Reshaping a minibinder against a cystatin-B-like protein

The target is a cystatin-B-like protein from the Catostomidae, the sucker family of fishes.

Target sequence: MDQQQNGGWSVVESATPEVQNICNKVKTQVEAFIPEVAFDHFTAVSFAHQTGKRMNFVIKVDVETSVSVHVMVSAALPGYPEDLKVLRIQYPKSSSDPLQPF

The starting design is a helical minibinder of 82 residues: QERERRRRRRPLTPEQRERFREIIREFFRRNEVDDEEFEREYIEEVAENITIENFEEFFRFFGRFGGVRSPFAALQELINNQ

Co-folded model of the target and the binder:
Amino acid sequence: MDQQQNGGWSVVESATPEVQNICNKVKTQVEAFIPEVAFDHFTAVSFAHQTGKRMNFVIKVDVETSVSVHVMVSAALPGYPEDLKVLRIQYPKSSSDPLQPF
Amino acid sequence: QERERRRRRRPLTPEQRERFREIIREFFRRNEVDDEEFEREYIEEVAENITIENFEEFFRFFGRFGGVRSPFAALQELINNQ
Repeated sequence: MDQQQNGGWSVVESATPEVQNICNKVKTQVEAFIPEVAFDHFTAVSFAHQTGKRMNFVIKVDVETSVSVHVMVSAALPGYPEDLKVLRIQYPKSSSDPLQPF
Repeated sequence: QERERRRRRRPLTPEQRERFREIIREFFRRNEVDDEEFEREYIEEVAENITIENFEEFFRFFGRFGGVRSPFAALQELINNQ
């Protein structure tokens, strides 16, 4: 009936400009998880969200042909000072790997 | 200069702010945030600082991610028609 009963996570849907903006802001944090990497491409493809006292997102980000990183992000609610934190990543992923909260 | 001032800091009317508070309470109910003190503090802080300019951020995020799109859209229309 409602994604909230399954741990509060939405279904996966296509990325939006808002999600791409989140990715742009956390790119350096994502790169810090991976030694000596700097992604030339960092394009959000799909995401799911879970909202409570913070806005949580799991995002599939394409970084090169057929290769993605899955990123778990926690964000402050609108109106509070911006606070975007990458909690964890999965890399490398195939672009065909399903996106799931982790 | 006058155009920039008008765009930056036009507060919502008291009626619009109360409708905004009601939407945020619904957002917390829909997302099962069970912390009345957090909700009260968030609403008080946000409503005090809400302007036409930053309302768009709330509309995009809460409408998109919080399940309160319809009431936010109705409030946006009210704001646009004043």

The binder surrounds two target loops, one bearing G52 and K53, the other running from L77 to Y80. Binder F27, N31, V33 and D35 meet the first loop and neighbouring T51, while F38, Y42 and E45 on helix 3 meet the second. The binder's helix 4 covers target P78, forms salt bridges with target E13 and E18, and reaches the target's strands at F47, H49 and F57.

All structures and binding outcomes here are computer predictions, not measurements. Each candidate is compared with the working design, the best one so far.

What does F65N, in the binder's helix 4, do?

Result: The candidate is expected to be a much weaker binder and is set aside. F65 lies against target F47, H49 and F57, with backbone hydrogen bonds to H49 and T51. With asparagine, the binder cannot be placed reliably at all. A small polar amide is probably a poor cover for this aromatic patch.

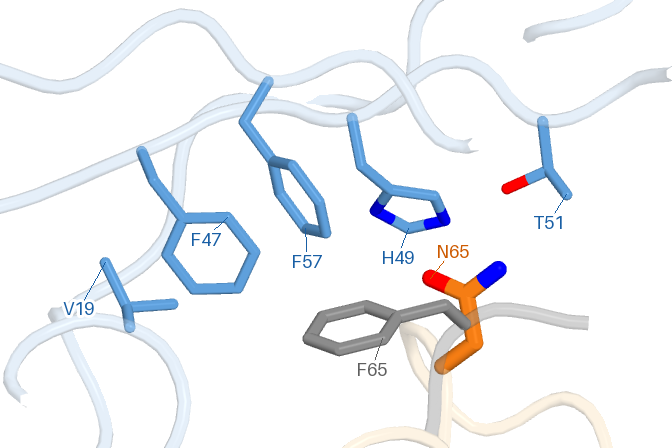
F65N laid onto the earlier pose near target F47, H49, T51 and F57, with the old side chain gray, the new one orange and target residues blue. The close-ups each come from a single predicted structure, whose polar contacts are dashed; the text follows the consensus of the predictions, so the two can differ.

How does E41D/P71E, in helices 3 and 5, fare?

Result: It is predicted to bind more tightly and becomes the working design. Neither original residue has a lasting target contact; D41 only grazes target Y80, and E71 stays clear. Elsewhere, binder V33 gains contact with target K53, and binder V46 with target G79. The benefit may be indirect, and neither substitution can be credited alone.

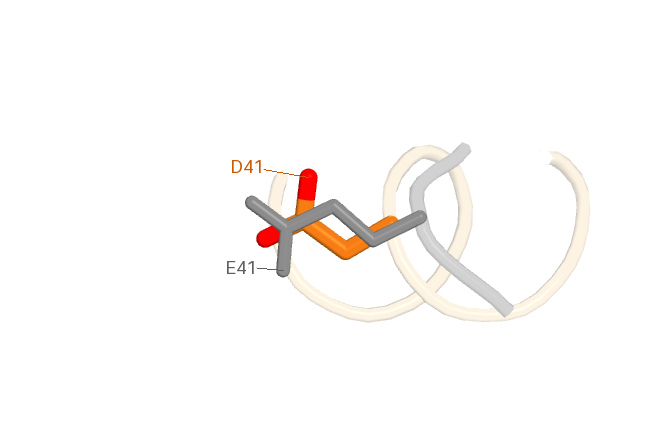
E41D, with no target residue close enough to draw.

What if helix 4 takes F62Y?

Result: A weaker binder is expected, so F62 stays. Both rings touch target P78. Binder F28 and R64 gain contacts, but binder V33, E45 and V46 lose theirs with target K53, Y80 and G79, respectively. The added hydroxyl may be awkward to accommodate beside the nonpolar proline.

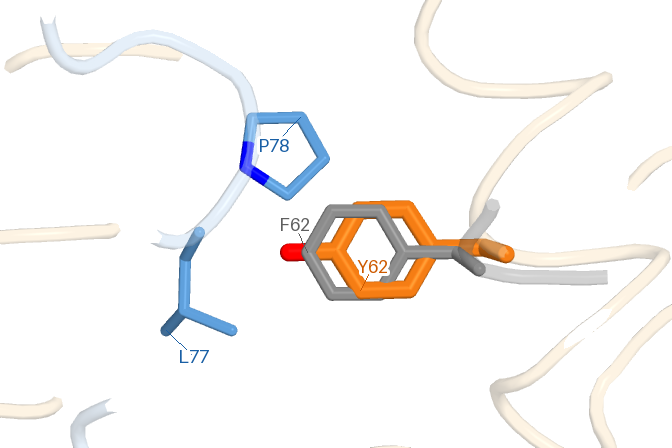
F62Y beside target L77 and P78.

What comes of F38L in helix 3?

Result: This candidate is predicted to bind far more weakly and is dropped. F38 spans both target loops, touching K53, L77 and Y80, whereas leucine reaches only K53. Binder F27 also loses target L77, and a new hydrogen bond from binder E45 to target Y80 does not compensate. Bridging the loops seems to take the broader ring.

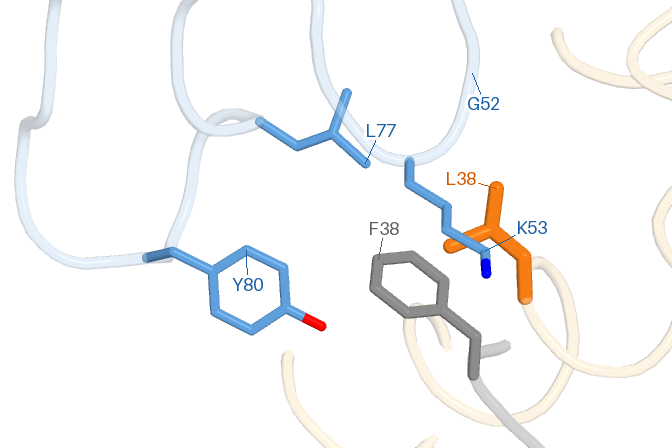
F38L with target G52, K53, L77 and Y80.

How does D35Q/F62M, in a loop and helix 4, compare?

Result: Predicted binding is about the same, and the pair is not adopted. Neutral Q35 replaces the salt bridge to target K53 with a hydrogen bond. M62 keeps the contact with target P78, though binder Y42 and F61 no longer rest on that proline. The salt bridge appears replaceable, but the two substitutions could be offsetting each other.

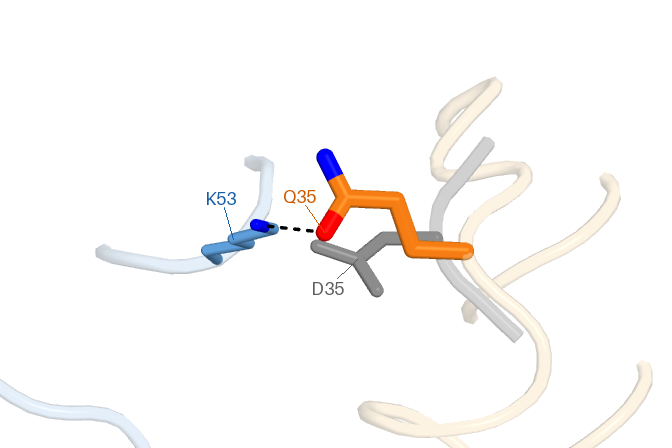
D35Q next to target K53.

What happens with V46A in helix 3?

Result: The candidate is expected to be a weaker binder, so valine remains. V46 touches target G79, which alanine no longer reaches, and binder F27 and V33 lose target L77 and K53, respectively. Glycine has no side chain, so the binder probably has to supply the bulk here.

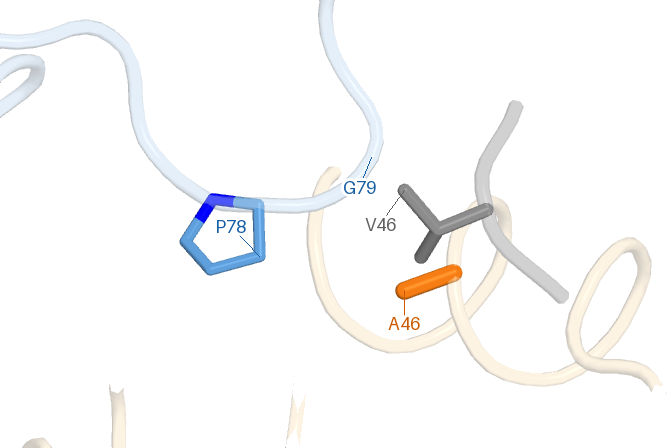
V46A near target P78 and G79.

What is the effect of F58Y in helix 4?

Result: It is predicted to bind about as tightly and is not kept. Tyrosine sits against target P78 and G79 just as phenylalanine does, although binder V46 loses G79. The shared ring seems to do the work, with no evident gain from the hydroxyl.

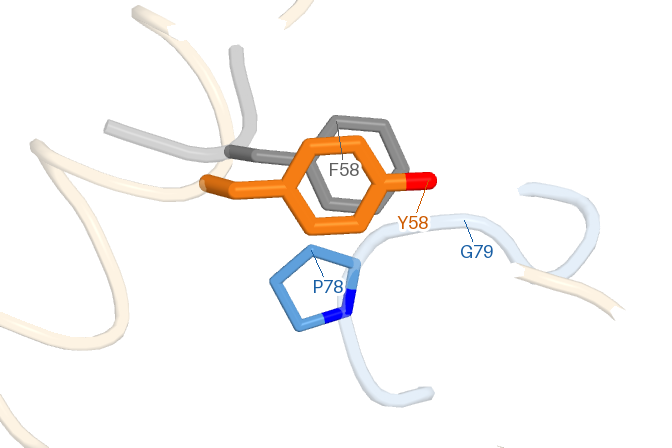
F58Y with target P78 and G79.

How does F62L work out in helix 4?

Result: This is expected to be a stronger binder, and it becomes the working design. Leucine keeps the contact with target P78. Some other contacts disappear, including binder F38 with target Y80, so the contacts do not explain the gain. Since tyrosine fares worse and methionine is tolerated alongside D35Q, a compact aliphatic side chain may fit best.

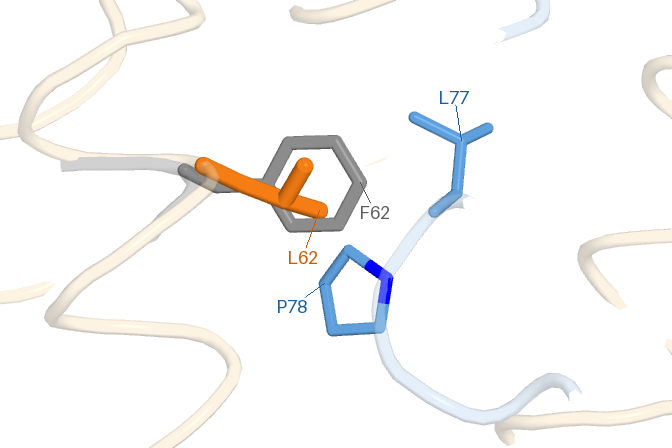
F62L beside target L77 and P78.

What follows from F27E in helix 2?

Result: The candidate is predicted to bind much more weakly and is discarded. F27 touches target T51 and L77. Glutamate keeps T51 and adds a hydrogen bond to it, but gives up L77, while binder V33, E45 and E57 also lose contacts. That bond probably cannot repay replacing a hydrophobic ring with a charge beside leucine.

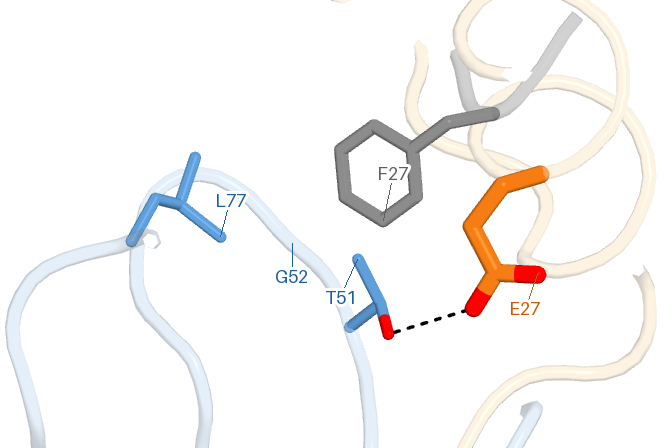
F27E with target T51, G52 and L77.

What does Y42H do in helix 3?

Result: A far weaker binder is expected, and Y42 is retained. Tyrosine rests against target L77 and Y80 and hydrogen bonds to the backbone of target P78. Histidine holds none of these, and the binder shifts, making new contacts with target I22 and K25. The shorter ring apparently cannot anchor the loop.

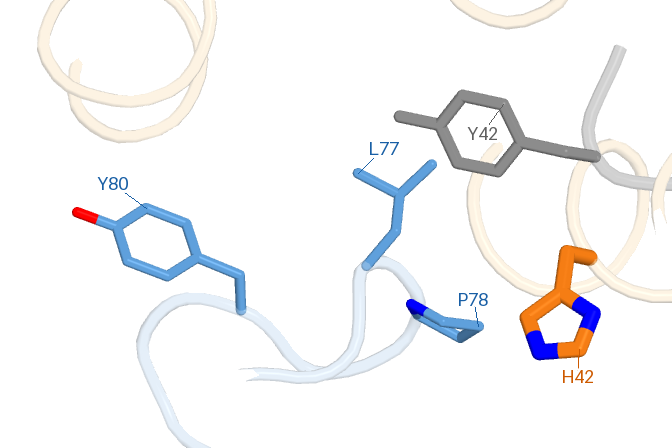
Y42H near target L77, P78 and Y80.

How does V46M/F65S, in helices 3 and 4, perform?

Result: It is predicted to bind far more weakly and is not carried forward. M46 reaches target G79 and Y80, where valine now only skims the loop. S65 keeps target H49 but loses E18, F47, F57 and the backbone bond to T51. Given F65N, the missing ring is the likelier cause, though this pair does not isolate it.

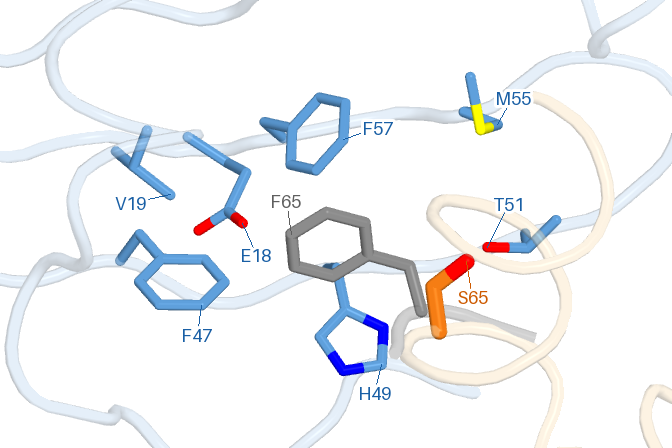
F65S among target E18, F47, H49, T51, M55 and F57.

What about E57P in helix 4?

Result: Expected binding is essentially unchanged, so E57 stays. Proline only brushes target P78, which glutamate touches more fully, while binder Y42 settles back against it. Proline often disrupts helices, but this position seems tolerant.

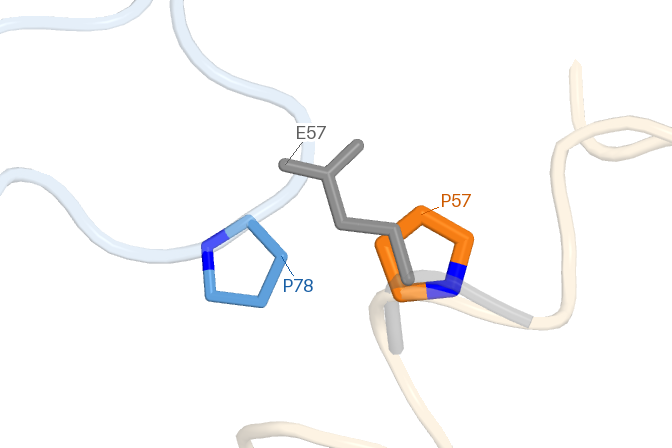
E57P next to target P78.

How does F65Y turn out in helix 4?

Result: The candidate is predicted to bind more tightly and takes over as the working design. Tyrosine keeps the ring against target F47, H49 and F57, adds M55, and has backbone bonds to H49 and T51. It also gains hydrogen bonds to target T16 and E18. Its hydroxyl probably finds these partners while the ring still covers the nonpolar patch.

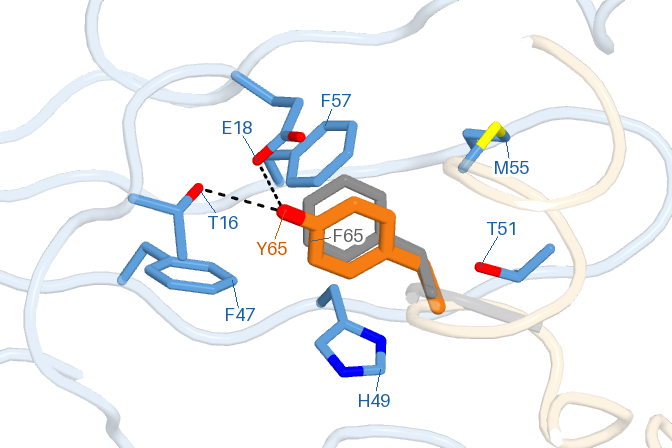
F65Y among target T16, E18, F47, H49, M55 and F57.

What does Y65N do at that same position?

Result: It is expected to be a much weaker binder, so Y65 remains. Asparagine retains the backbone bonds and the contact with target H49, but loses T16, E18, F47, M55 and F57. Binder R64 also loses its salt bridge to target E13. Backbone bonding appears insufficient without the ring.

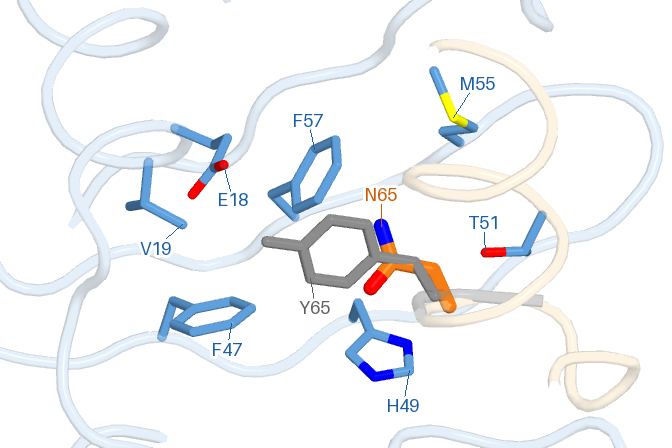
Y65N among target E18, F47, H49, T51, M55 and F57.

What comes of E32G, in the loop after helix 2?

Result: The candidate is predicted to bind about equally well and is left aside. Neither residue has a persistent target contact, which may be why removing the charged side chain matters little.

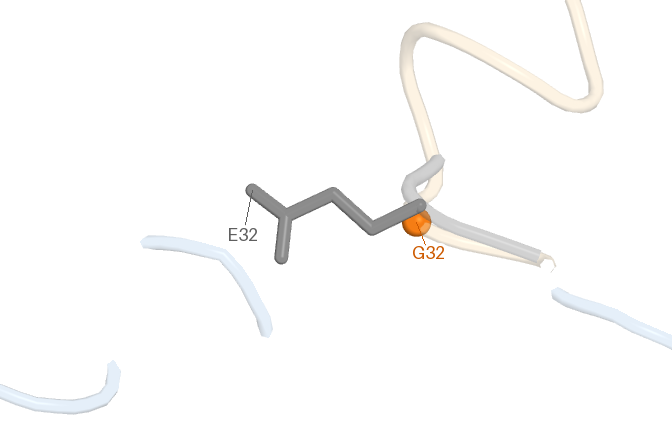
E32G, with no target residue near enough to show.

How does Y42M fare in helix 3?

Result: This candidate is predicted to bind much more weakly and is dropped. In place of tyrosine's hold on target L77, P78 and Y80, no dependable binding arrangement emerges. Methionine is hydrophobic but lacks both ring and hydroxyl. Together with Y42H, this suggests a need for tyrosine's shape and reach, without separating the ring's role from the hydrogen bond's.

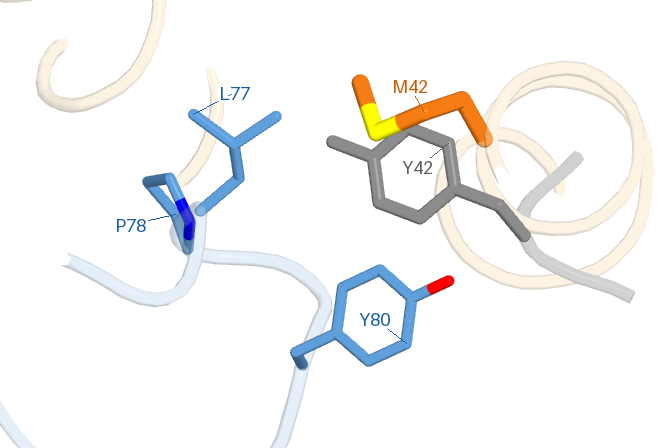
Y42M near target L77, P78 and Y80.

What happens with A74S in helix 5?

Result: No real change in binding is expected, and alanine stays. Neither side chain engages the target consistently, so the added hydroxyl has no apparent partner there.

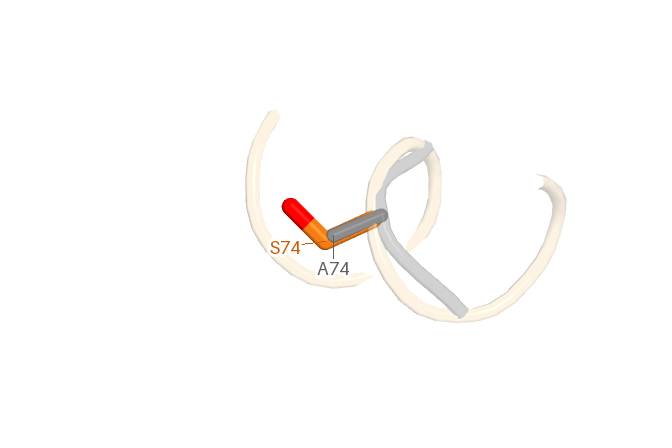
A74S, with no target residue within drawing range.

What does F61Y bring to helix 4?

Result: It is expected to be a comparable binder and is not adopted. Both rings touch target E18, M55 and P78. Unlike Y65, this tyrosine makes no new hydrogen bond to the target, which may explain the lack of gain.

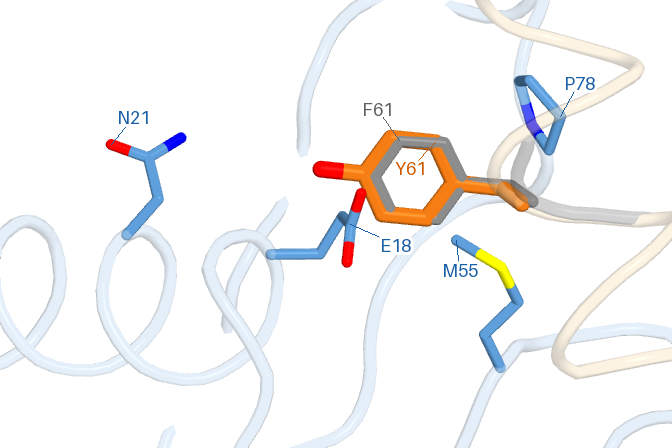
F61Y with target E18, N21, M55 and P78.

How does R30H in helix 2 compare?

Result: Predicted binding is much the same, so the working design stands. Arginine makes only a glancing contact with target Q4, and histidine loses it. That contact appears to contribute little.

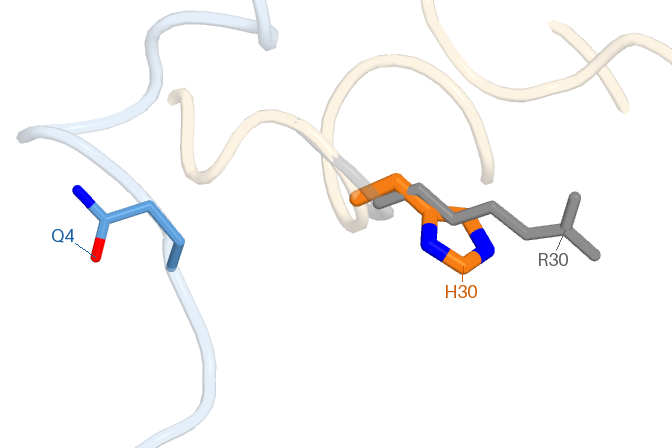
R30H near target Q4.

The best design overall carries E41D/F62L/F65Y/P71E. It is predicted to bind far more tightly than the starting design, with a confidently modelled interface.

Final sequence: QERERRRRRRPLTPEQRERFREIIREFFRRNEVDDEEFERDYIEEVAENITIENFEEFFRFLGRYGGVRSEFAALQELINNQ

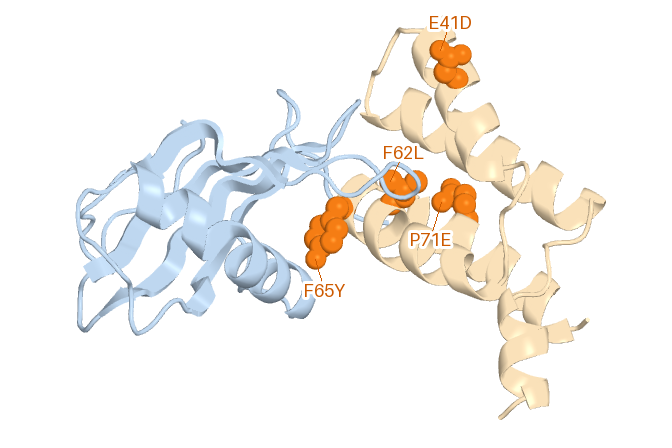
The final complex, with the target pale blue, the binder pale orange and the side chains that differ from the start as orange spheres.

For this target, the predictions favor aromatic anchors at four binder positions. Position 65 does best with tyrosine, covering target F47, H49, M55 and F57 while hydrogen bonding to T16 and E18. Position 42 favors tyrosine against the target's L77 to Y80 loop. Phenylalanine at 38 links target K53 and L77, and phenylalanine at 27 links target T51 and L77.

Around target P78 and G79, the predictions favor leucine at binder position 62 and valine over alanine at 46, and accept phenylalanine or tyrosine at 58 and 61. D41 and E71 are supported only as a pair, while binder positions 30, 32, 57 and 74 tolerate the substitutions tried. The changes to avoid are a small polar residue at 65, histidine or methionine at 42, leucine at 38, glutamate at 27 and tyrosine at 62. Added polarity looks most useful where it finds a partner without giving up the nonpolar contact.